Researcher: The surface this nanobody covers consists of two helices and a neighbouring loop on an acylphosphatase-like domain-containing protein from Lucilia.

Target: MSHQIFSRDFHIEANIPEGLFEAFMVAQAKLLNLKGNIEKTAQGFKGHLEGEKETMEKLQYIVEKAEQFLSKIKTMIFSELKEIKQYTVENFSVKK

Starting nanobody: EVQLVESGGGLVQAGGSLRLSCVASGINFSLAVLAWYRQPPGNERDWVATIILDETAYADSVKGRFTVSRDNAKNTLYLQMNSLEPEDTATYYCWDPNNGIWGQGTLVTVSS

Modelled complex:
């Protein structure tokens, strides 16, 4: 088990019913023990993730497959993983 | 190991109601992404409703008539269908996209 912690940001353009994608991300973050946040934007969502490399990569895969059961995702951008020394957040939250 | 089993389908007259159940095993039910789909005879499967945590979403064709809910203590997903129309005739499936698992389906026939 790796103890290295990574961070990354994401931006997603999608037309998904209000609240549903945030709930999806909260559920996945709890299952994968990831920290960060998500915030709705005019064209979709943006957010921040912190966690171990393997779970961060798993989340990206899960989000890429979300189109099959949510709604069409137009664009999806995840920043490169950046190693950090310690968590900067306690949990995964929905920002207003 | 993951298993979804639907029940509650049957024959009902237009205007009537049915409640479908989907019992899940082998998953973390309270955090699961769960959806109802339906396949009308001779057609593709259509999305009906999704529930994630406390958030729900519905297809326009069922909004106001159908309610998705779940009981975490019983690992059971429900679909309450009211004001049924002949167009609602279909096999109804529950789906867990994270595990890629469909149930076997339960047939609902709405007669006019």
């Amino acid at each position: 088990m790796s103890h290295q912690i990574f961070s990354r940001d994401f931006h997603i353009e999608a037309n998904i019913p209000e609240g549903l994608f945030e709930a999806f991300m909260v559920a996945q973050a709890k299952l994968l023990n990831l920290k960060g946040n998500i915030e709705k934007t005019a064209q979709g969502f943006k957010g921040h993730l912190e966690g171990e490399k393997e779970t961060m990569e798993k989340l990206q895969y899960i989000v890429e497959k979300a189109e099959q059961f949510l709604s069409k995702i137009k664009t999806m951008i995840f920043s490169e993983l950046k190693e950090i020394k310690q968590y900067t957040v306690e949990n995964f939250s929905v920002k207003k | 190991e993951v298993q979804l089993v639907e029940s509650g389908g049957g024959l009902v007259q237009a205007g009537g109601s049915l409640r479908l159940s989907c019992v899940a095993s082998g998953i973390n039910f309270s955090l699961a992404v769960l959806a109802w789909y339906r396949q009308p005879p001779g057609n593709e499967r259509d999305w009906v409703a999704t529930i994630i945590l406390d958030e729900t979403a519905y297809a326009d064709s069922v909004k106001g008539r159908f309610t998705v809910s779940r009981d975490n203590a019983k690992n059971t997903l429900y679909l309450q269908m009211n004001s049924l129309e002949p167009e609602d005739t279909a096999t109804y499936y529950c789906w867990d996209p994270n595990n890629g698992i469909w149930g076997q389906g339960t047939l609902v026939t709405v007669s006019s």

How do they meet?

Modeller: Numbering sequentially along each chain, with no antibody scheme, the binder's CDR2 loop lies across the target from Pro17 to Ala27. CDR1 meets target Phe24, Lys30, Leu31 and Phe69, while CDR3 reaches Gln28 and Phe69. These structures and every outcome drawn from them are computed, not measured.

Researcher: With that as the working design, what does methionine in place of the binder's Ile52 do to the interaction?

Modeller: It is predicted to loosen it greatly. Ile52, in CDR2, rests against target Leu20, Ala23 and Phe24, and the variant has no reliable placement. Methionine is also hydrophobic, so the patch probably depends on isoleucine's shape.

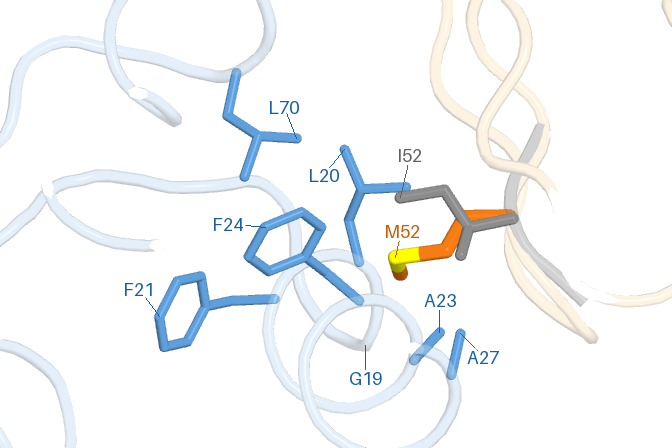
Methionine in place of Ile52 is overlaid on the earlier pose, with the old side chain gray, the new one orange, and target residues including Leu20, Ala23 and Phe24 blue. The close-ups each come from a single predicted structure, whose polar contacts are dashed; the description keeps to bonds found in a majority of the models.

Researcher: True or false: aspartate in place of binder Glu55 strengthens binding.

Modeller: False; predicted binding gets much weaker. Glu55, in CDR2, lies along target Gly19, Leu20 and Ala23. Aspartate keeps the charge but is a carbon shorter, and lost reach may be why no convincing complex forms.

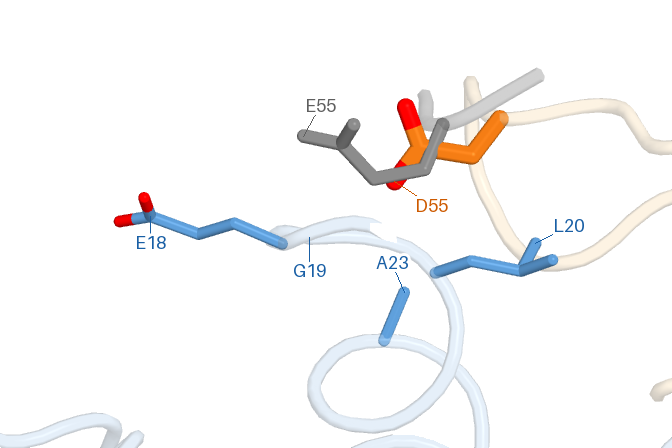
Aspartate in place of Glu55 appears with target Glu18, Gly19, Leu20 and Ala23.

Researcher: What's the verdict on a binder with leucine in place of Ile52 and valine in place of Leu53?

Modeller: Unfavourable, with far weaker computed binding. These CDR2 neighbours share a target helix, Ile52 covering Leu20, Ala23 and Phe24, and Leu53 covering Ala23, Val26 and Ala27. The variant's position is uncertain. Altered branching may spoil a close fit, though neither swap can be blamed alone.

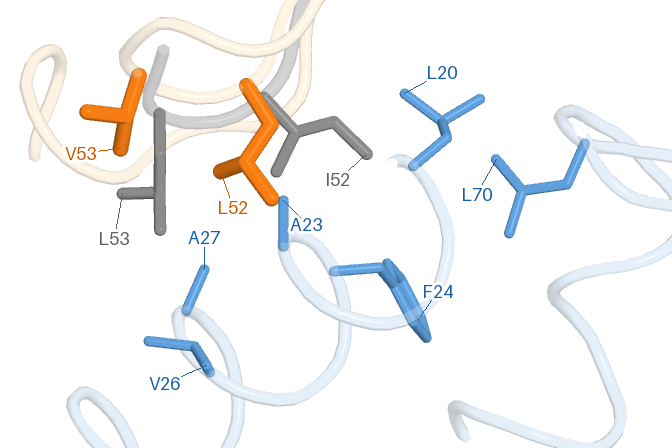
Leucine in place of Ile52 and valine in place of Leu53 are overlaid on the earlier pose by target Ala23, Phe24 and Val26.

Researcher: Does isoleucine in place of Leu53, with threonine in place of Asn98, improve the binder's affinity?

Modeller: No, predicted affinity drops steeply. One swap reshapes the contact with target Ala23, Val26 and Ala27; the other removes the CDR3 asparagine that hydrogen-bonds to target Gln28. Either or both could explain why the variant fails to dock convincingly.

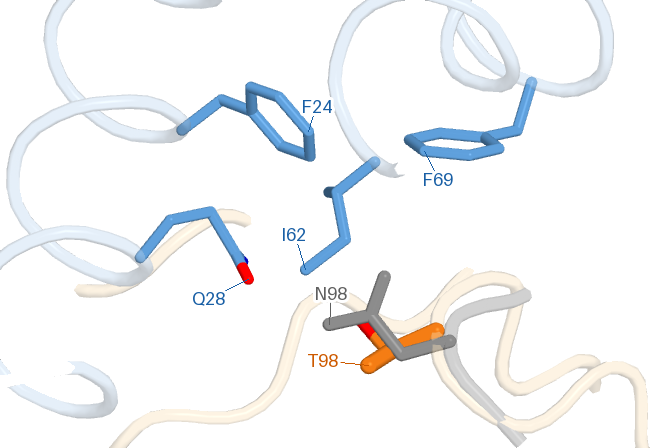
Threonine in place of Asn98 is overlaid on the earlier pose near target Phe24 and Gln28.

Researcher: How would you describe the impact of tyrosine in place of binder Asn98, on its own?

Modeller: Strongly negative, by prediction. No dependable complex emerges. Tyrosine can form hydrogen bonds, but its ring probably carries the hydroxyl too far out to reproduce asparagine's bond to target Gln28.

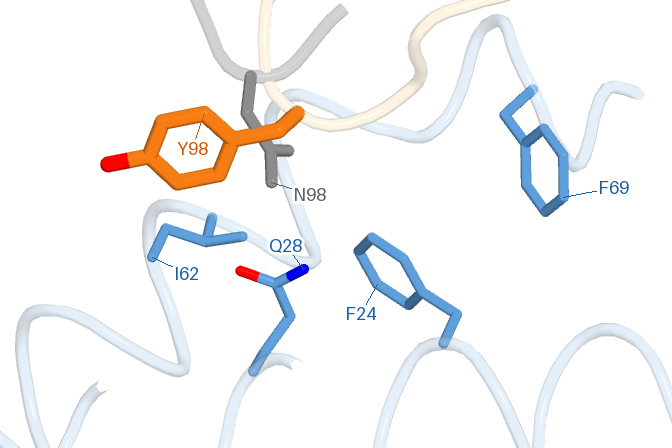
Tyrosine in place of Asn98 is shown with target Phe24, Gln28, Ile62 and Phe69.

Researcher: Does threonine in place of the binder's Leu31 damage the interface?

Modeller: Yes, modelled binding suffers badly. This CDR1 leucine leans on Lys30 and Leu31 of the target. Threonine, shorter and more polar, may cover too little of them, although the variant's placement is too uncertain to show it.

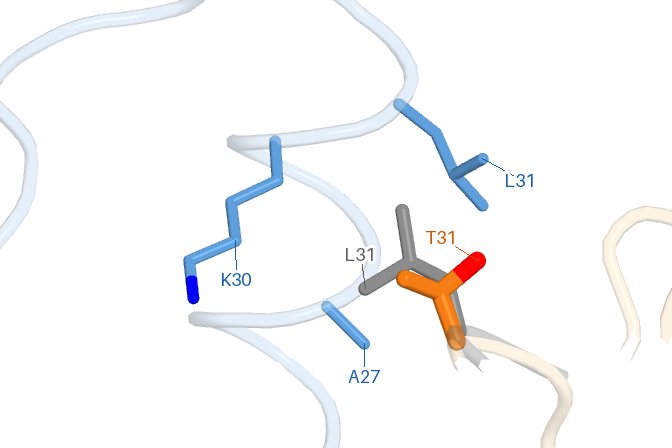
Threonine in place of binder Leu31 is overlaid on the earlier pose beside target Ala27, Lys30 and Leu31.

Researcher: What does aspartate in place of that same Leu31 do?

Modeller: It greatly loosens the predicted interaction, leaving no clear binding position. A salt bridge to target Lys30 looks plausible on paper, but the site seems to favour nonpolar contact with that lysine's carbon chain and the target's Leu31.

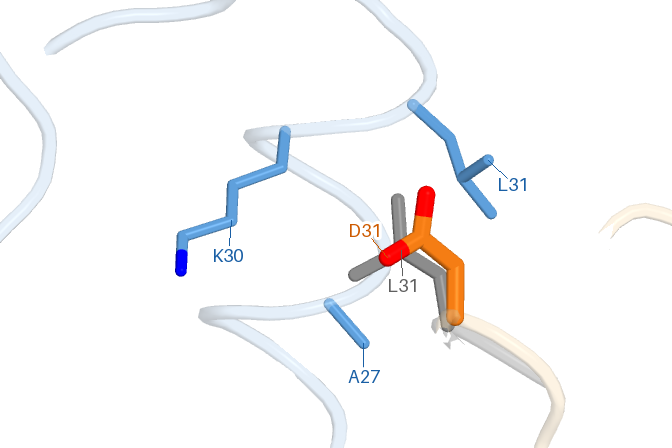
Aspartate in place of binder Leu31 is overlaid on the earlier pose beside target Lys30 and Leu31.

Researcher: True or false: tryptophan in place of binder Leu31, with asparagine in place of Thr50, strengthens binding.

Modeller: False; computed binding is far weaker, with no trustworthy pose. Tryptophan may be too bulky for leucine's spot against target Lys30 and Leu31. Thr50, in CDR2, only grazes target Leu20 and Phe69, but its swap could also contribute.

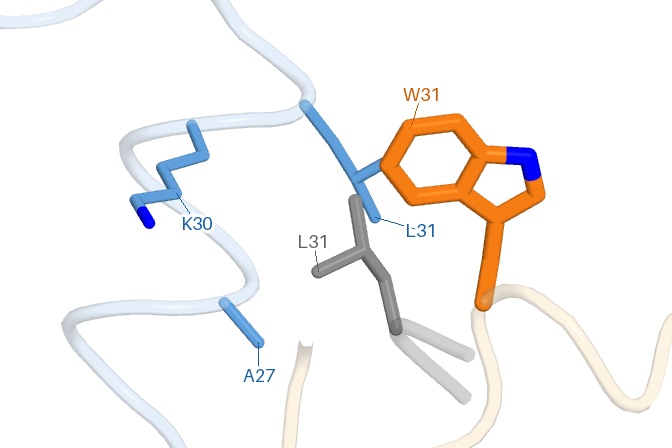
Tryptophan in place of binder Leu31 appears with target Ala27, Lys30 and Leu31.

Researcher: What's the verdict on arginine in place of binder Ile52?

Modeller: Unfavourable, with much weaker binding expected. The variant finds no definite seat. A long, charged side chain probably suits target Leu20, Ala23 and Phe24 poorly, and together with methionine it suggests a need for isoleucine's compact, nonpolar shape.

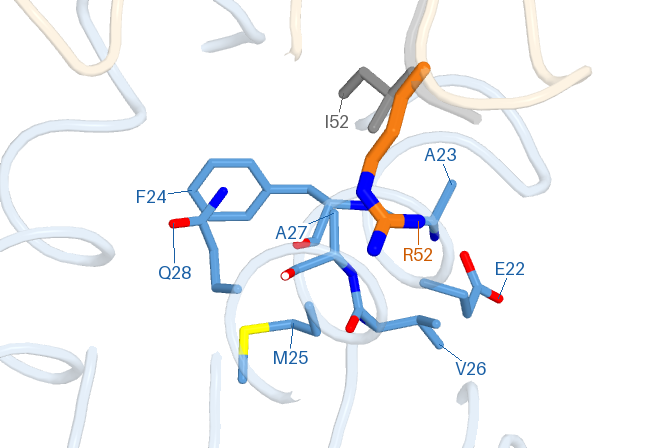
Arginine in place of Ile52 is overlaid on the earlier pose near target Ala23, Phe24 and Ala27.

Researcher: Does arginine in place of binder Glu55 improve affinity?

Modeller: Yes, predicted affinity improves. Arginine keeps glutamate's contacts with target Gly19, Leu20 and Ala23 and adds a hydrogen bond to the backbone of target Glu18. Length and a hydrogen-bond donor appear to suit this loop, and aspartate offers neither. The swap enters the working design.

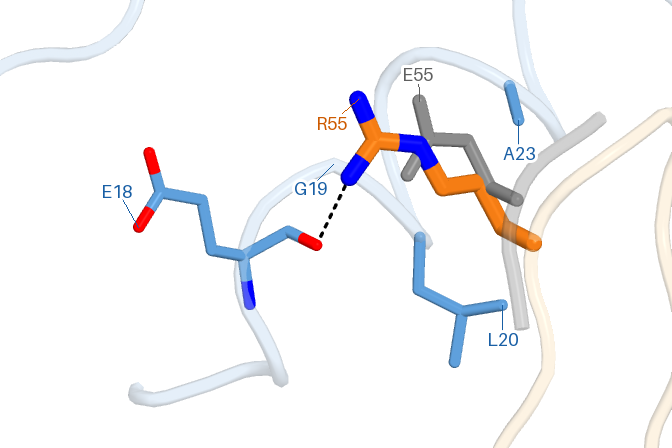
Arginine in place of Glu55 is shown with target Glu18, Gly19, Leu20 and Ala23.

Researcher: What impact does isoleucine in place of binder Asn28 have?

Modeller: Negligible, according to the prediction. Either side chain at this CDR1 position touches the target's Leu31, and the more hydrophobic one finds no new partner. The working design keeps Asn28.

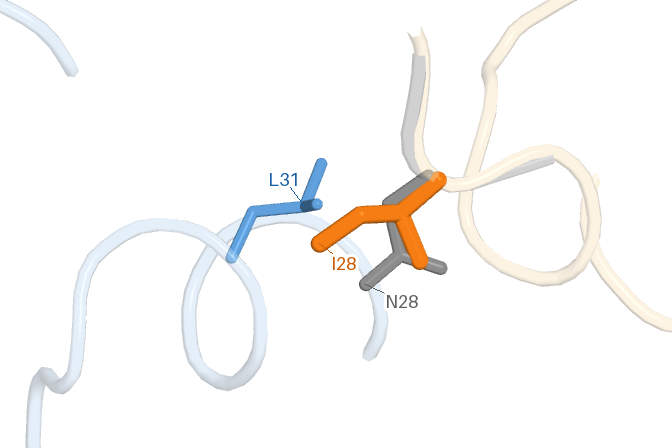
Isoleucine in place of Asn28 appears beside target Leu31.

Researcher: Does arginine in place of binder Leu53 damage the interface?

Modeller: Yes, binding is expected to suffer severely. Leucine covers target Ala23, Val26 and Ala27, whereas the variant cannot be placed with confidence. Those small nonpolar side chains presumably offer nothing to offset burying a charge.

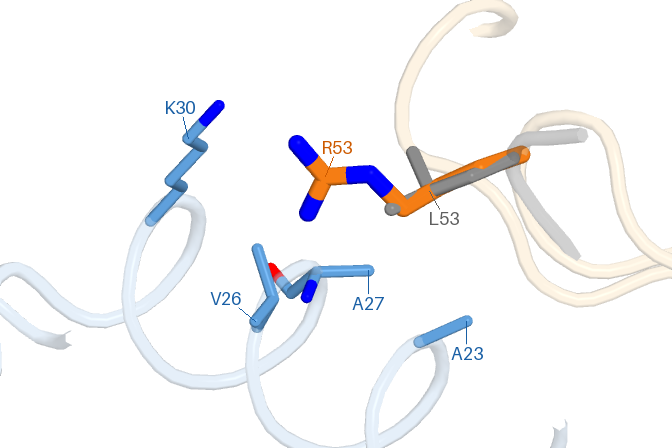
Arginine in place of Leu53 is overlaid on the earlier pose by target Ala23, Val26, Ala27 and Lys30.

Researcher: What do aspartate in place of Ser30 and tyrosine in place of Leu31, both in CDR1, do to the interaction?

Modeller: They are predicted to tighten it. Tyrosine retains leucine's contacts with target Lys30 and Leu31 and also reaches Ala27, while binder residue 30 has no consistent contact before or after. The ring's wider coverage is a plausible cause, but no variant separates the swaps. Both join Arg55 in the working design.

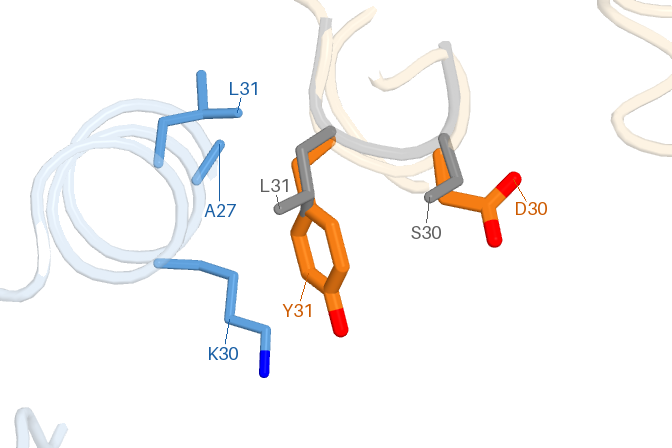
Aspartate in place of Ser30 and tyrosine in place of binder Leu31 appear with target Ala27, Lys30 and Leu31.

Researcher: True or false: serine in place of Thr50, with leucine in place of Asn98, strengthens the binder's hold.

Modeller: False; modelled binding weakens greatly. In the working design, Thr50 touches target Phe69 and hydrogen-bonds to its backbone, and Asn98 bonds to target Gln28. The variant has no reliable pose. Leucine's side chain cannot hydrogen-bond and serine lacks threonine's methyl, so either loss may matter.

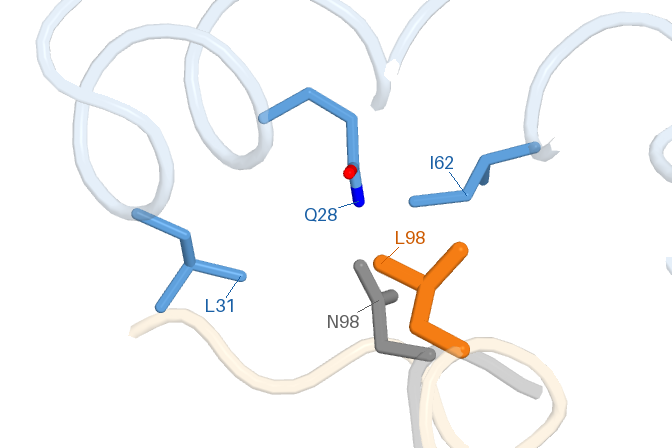
Leucine in place of Asn98 is shown with target Gln28, Leu31 and Ile62.

Researcher: What's the verdict on phenylalanine in place of binder Pro97?

Modeller: Favourable: predicted binding improves. This CDR3 proline rests on target Phe69, whereas phenylalanine settles against Phe24, Ile62, Lys65 and Ala66, spanning both helices. Elsewhere, binder Tyr37 and Thr50 lose their hydrogen bonds to the backbones of target Gln68 and Phe69 respectively, and binder Trp47 loses contact with Phe69. The new packing apparently outweighs those losses, and the working design takes Phe97.

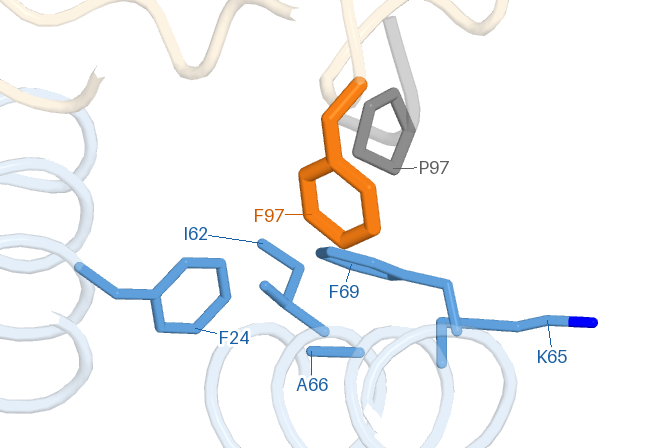
Phenylalanine in place of Pro97 appears with target Phe24, Ile62, Lys65, Ala66 and Phe69.

Researcher: On this working design, does isoleucine in place of binder Asn28 improve affinity?

Modeller: No, computed affinity is about steady. Isoleucine again simply takes over asparagine's contact with target Leu31, so Asn28 stays.

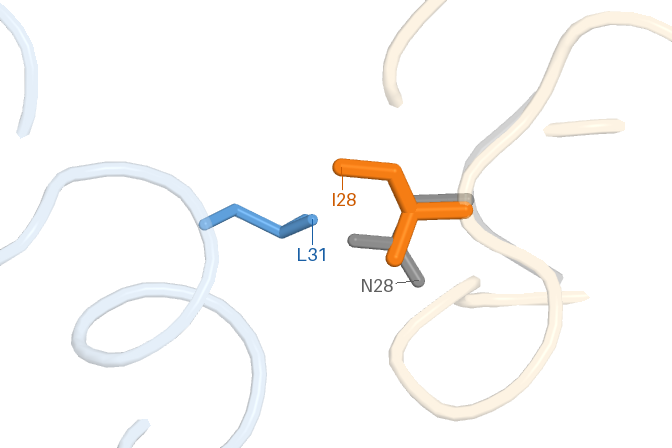
Isoleucine in place of Asn28 is drawn next to target Leu31.

Researcher: Which design is best overall?

Modeller: The one carrying Asp30, Tyr31, Arg55 and Phe97. It is predicted to bind far better than the start, with a confidently modelled interface.

Final design: EVQLVESGGGLVQAGGSLRLSCVASGINFDYAVLAWYRQPPGNERDWVATIILDRTAYADSVKGRFTVSRDNAKNTLYLQMNSLEPEDTATYYCWDFNNGIWGQGTLVTVSS

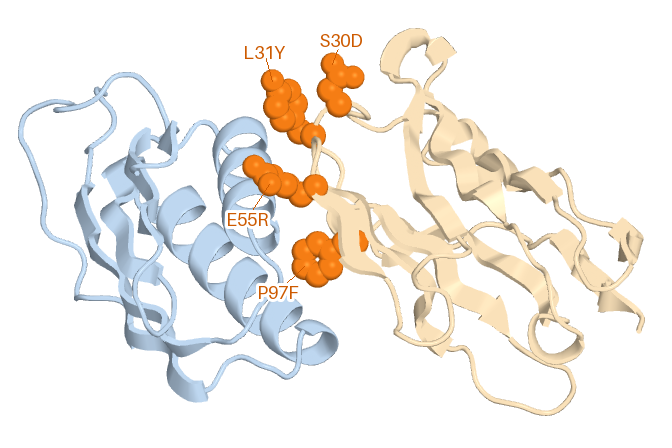
The whole final complex shows the target in pale blue and the binder in pale orange, with side chains that differ from the start as orange spheres.

Researcher: What does this target want from a binder?

Modeller: The predictions favour closely fitted aliphatic side chains in CDR2: Ile52 on target Leu20, Ala23 and Phe24, and Leu53 on target Ala23, Val26 and Ala27. Binder Val33 adds to the packing on Phe24, and binder Asn98 supplies the hydrogen bond to target Gln28.

Around that core, they favour reach. Binder position 97 suits a phenylalanine spanning the helices, and position 31 a tyrosine over target Ala27, Lys30 and Leu31, at least alongside binder Asp30. Position 55 suits a long arginine, whose packing persists in the final complex although its bond to target Glu18 is no longer evident. Position 28 accepts asparagine or isoleucine.

They disfavour arginine at binder positions 52 and 53, short polar side chains at 31, and a shortened one at 55. Every variant replacing Asn98 fares poorly too, though only tyrosine is tried alone. Even a swap as mild as methionine in place of Ile52 is predicted to be costly, so matching this surface appears to take shape as well as hydrophobicity.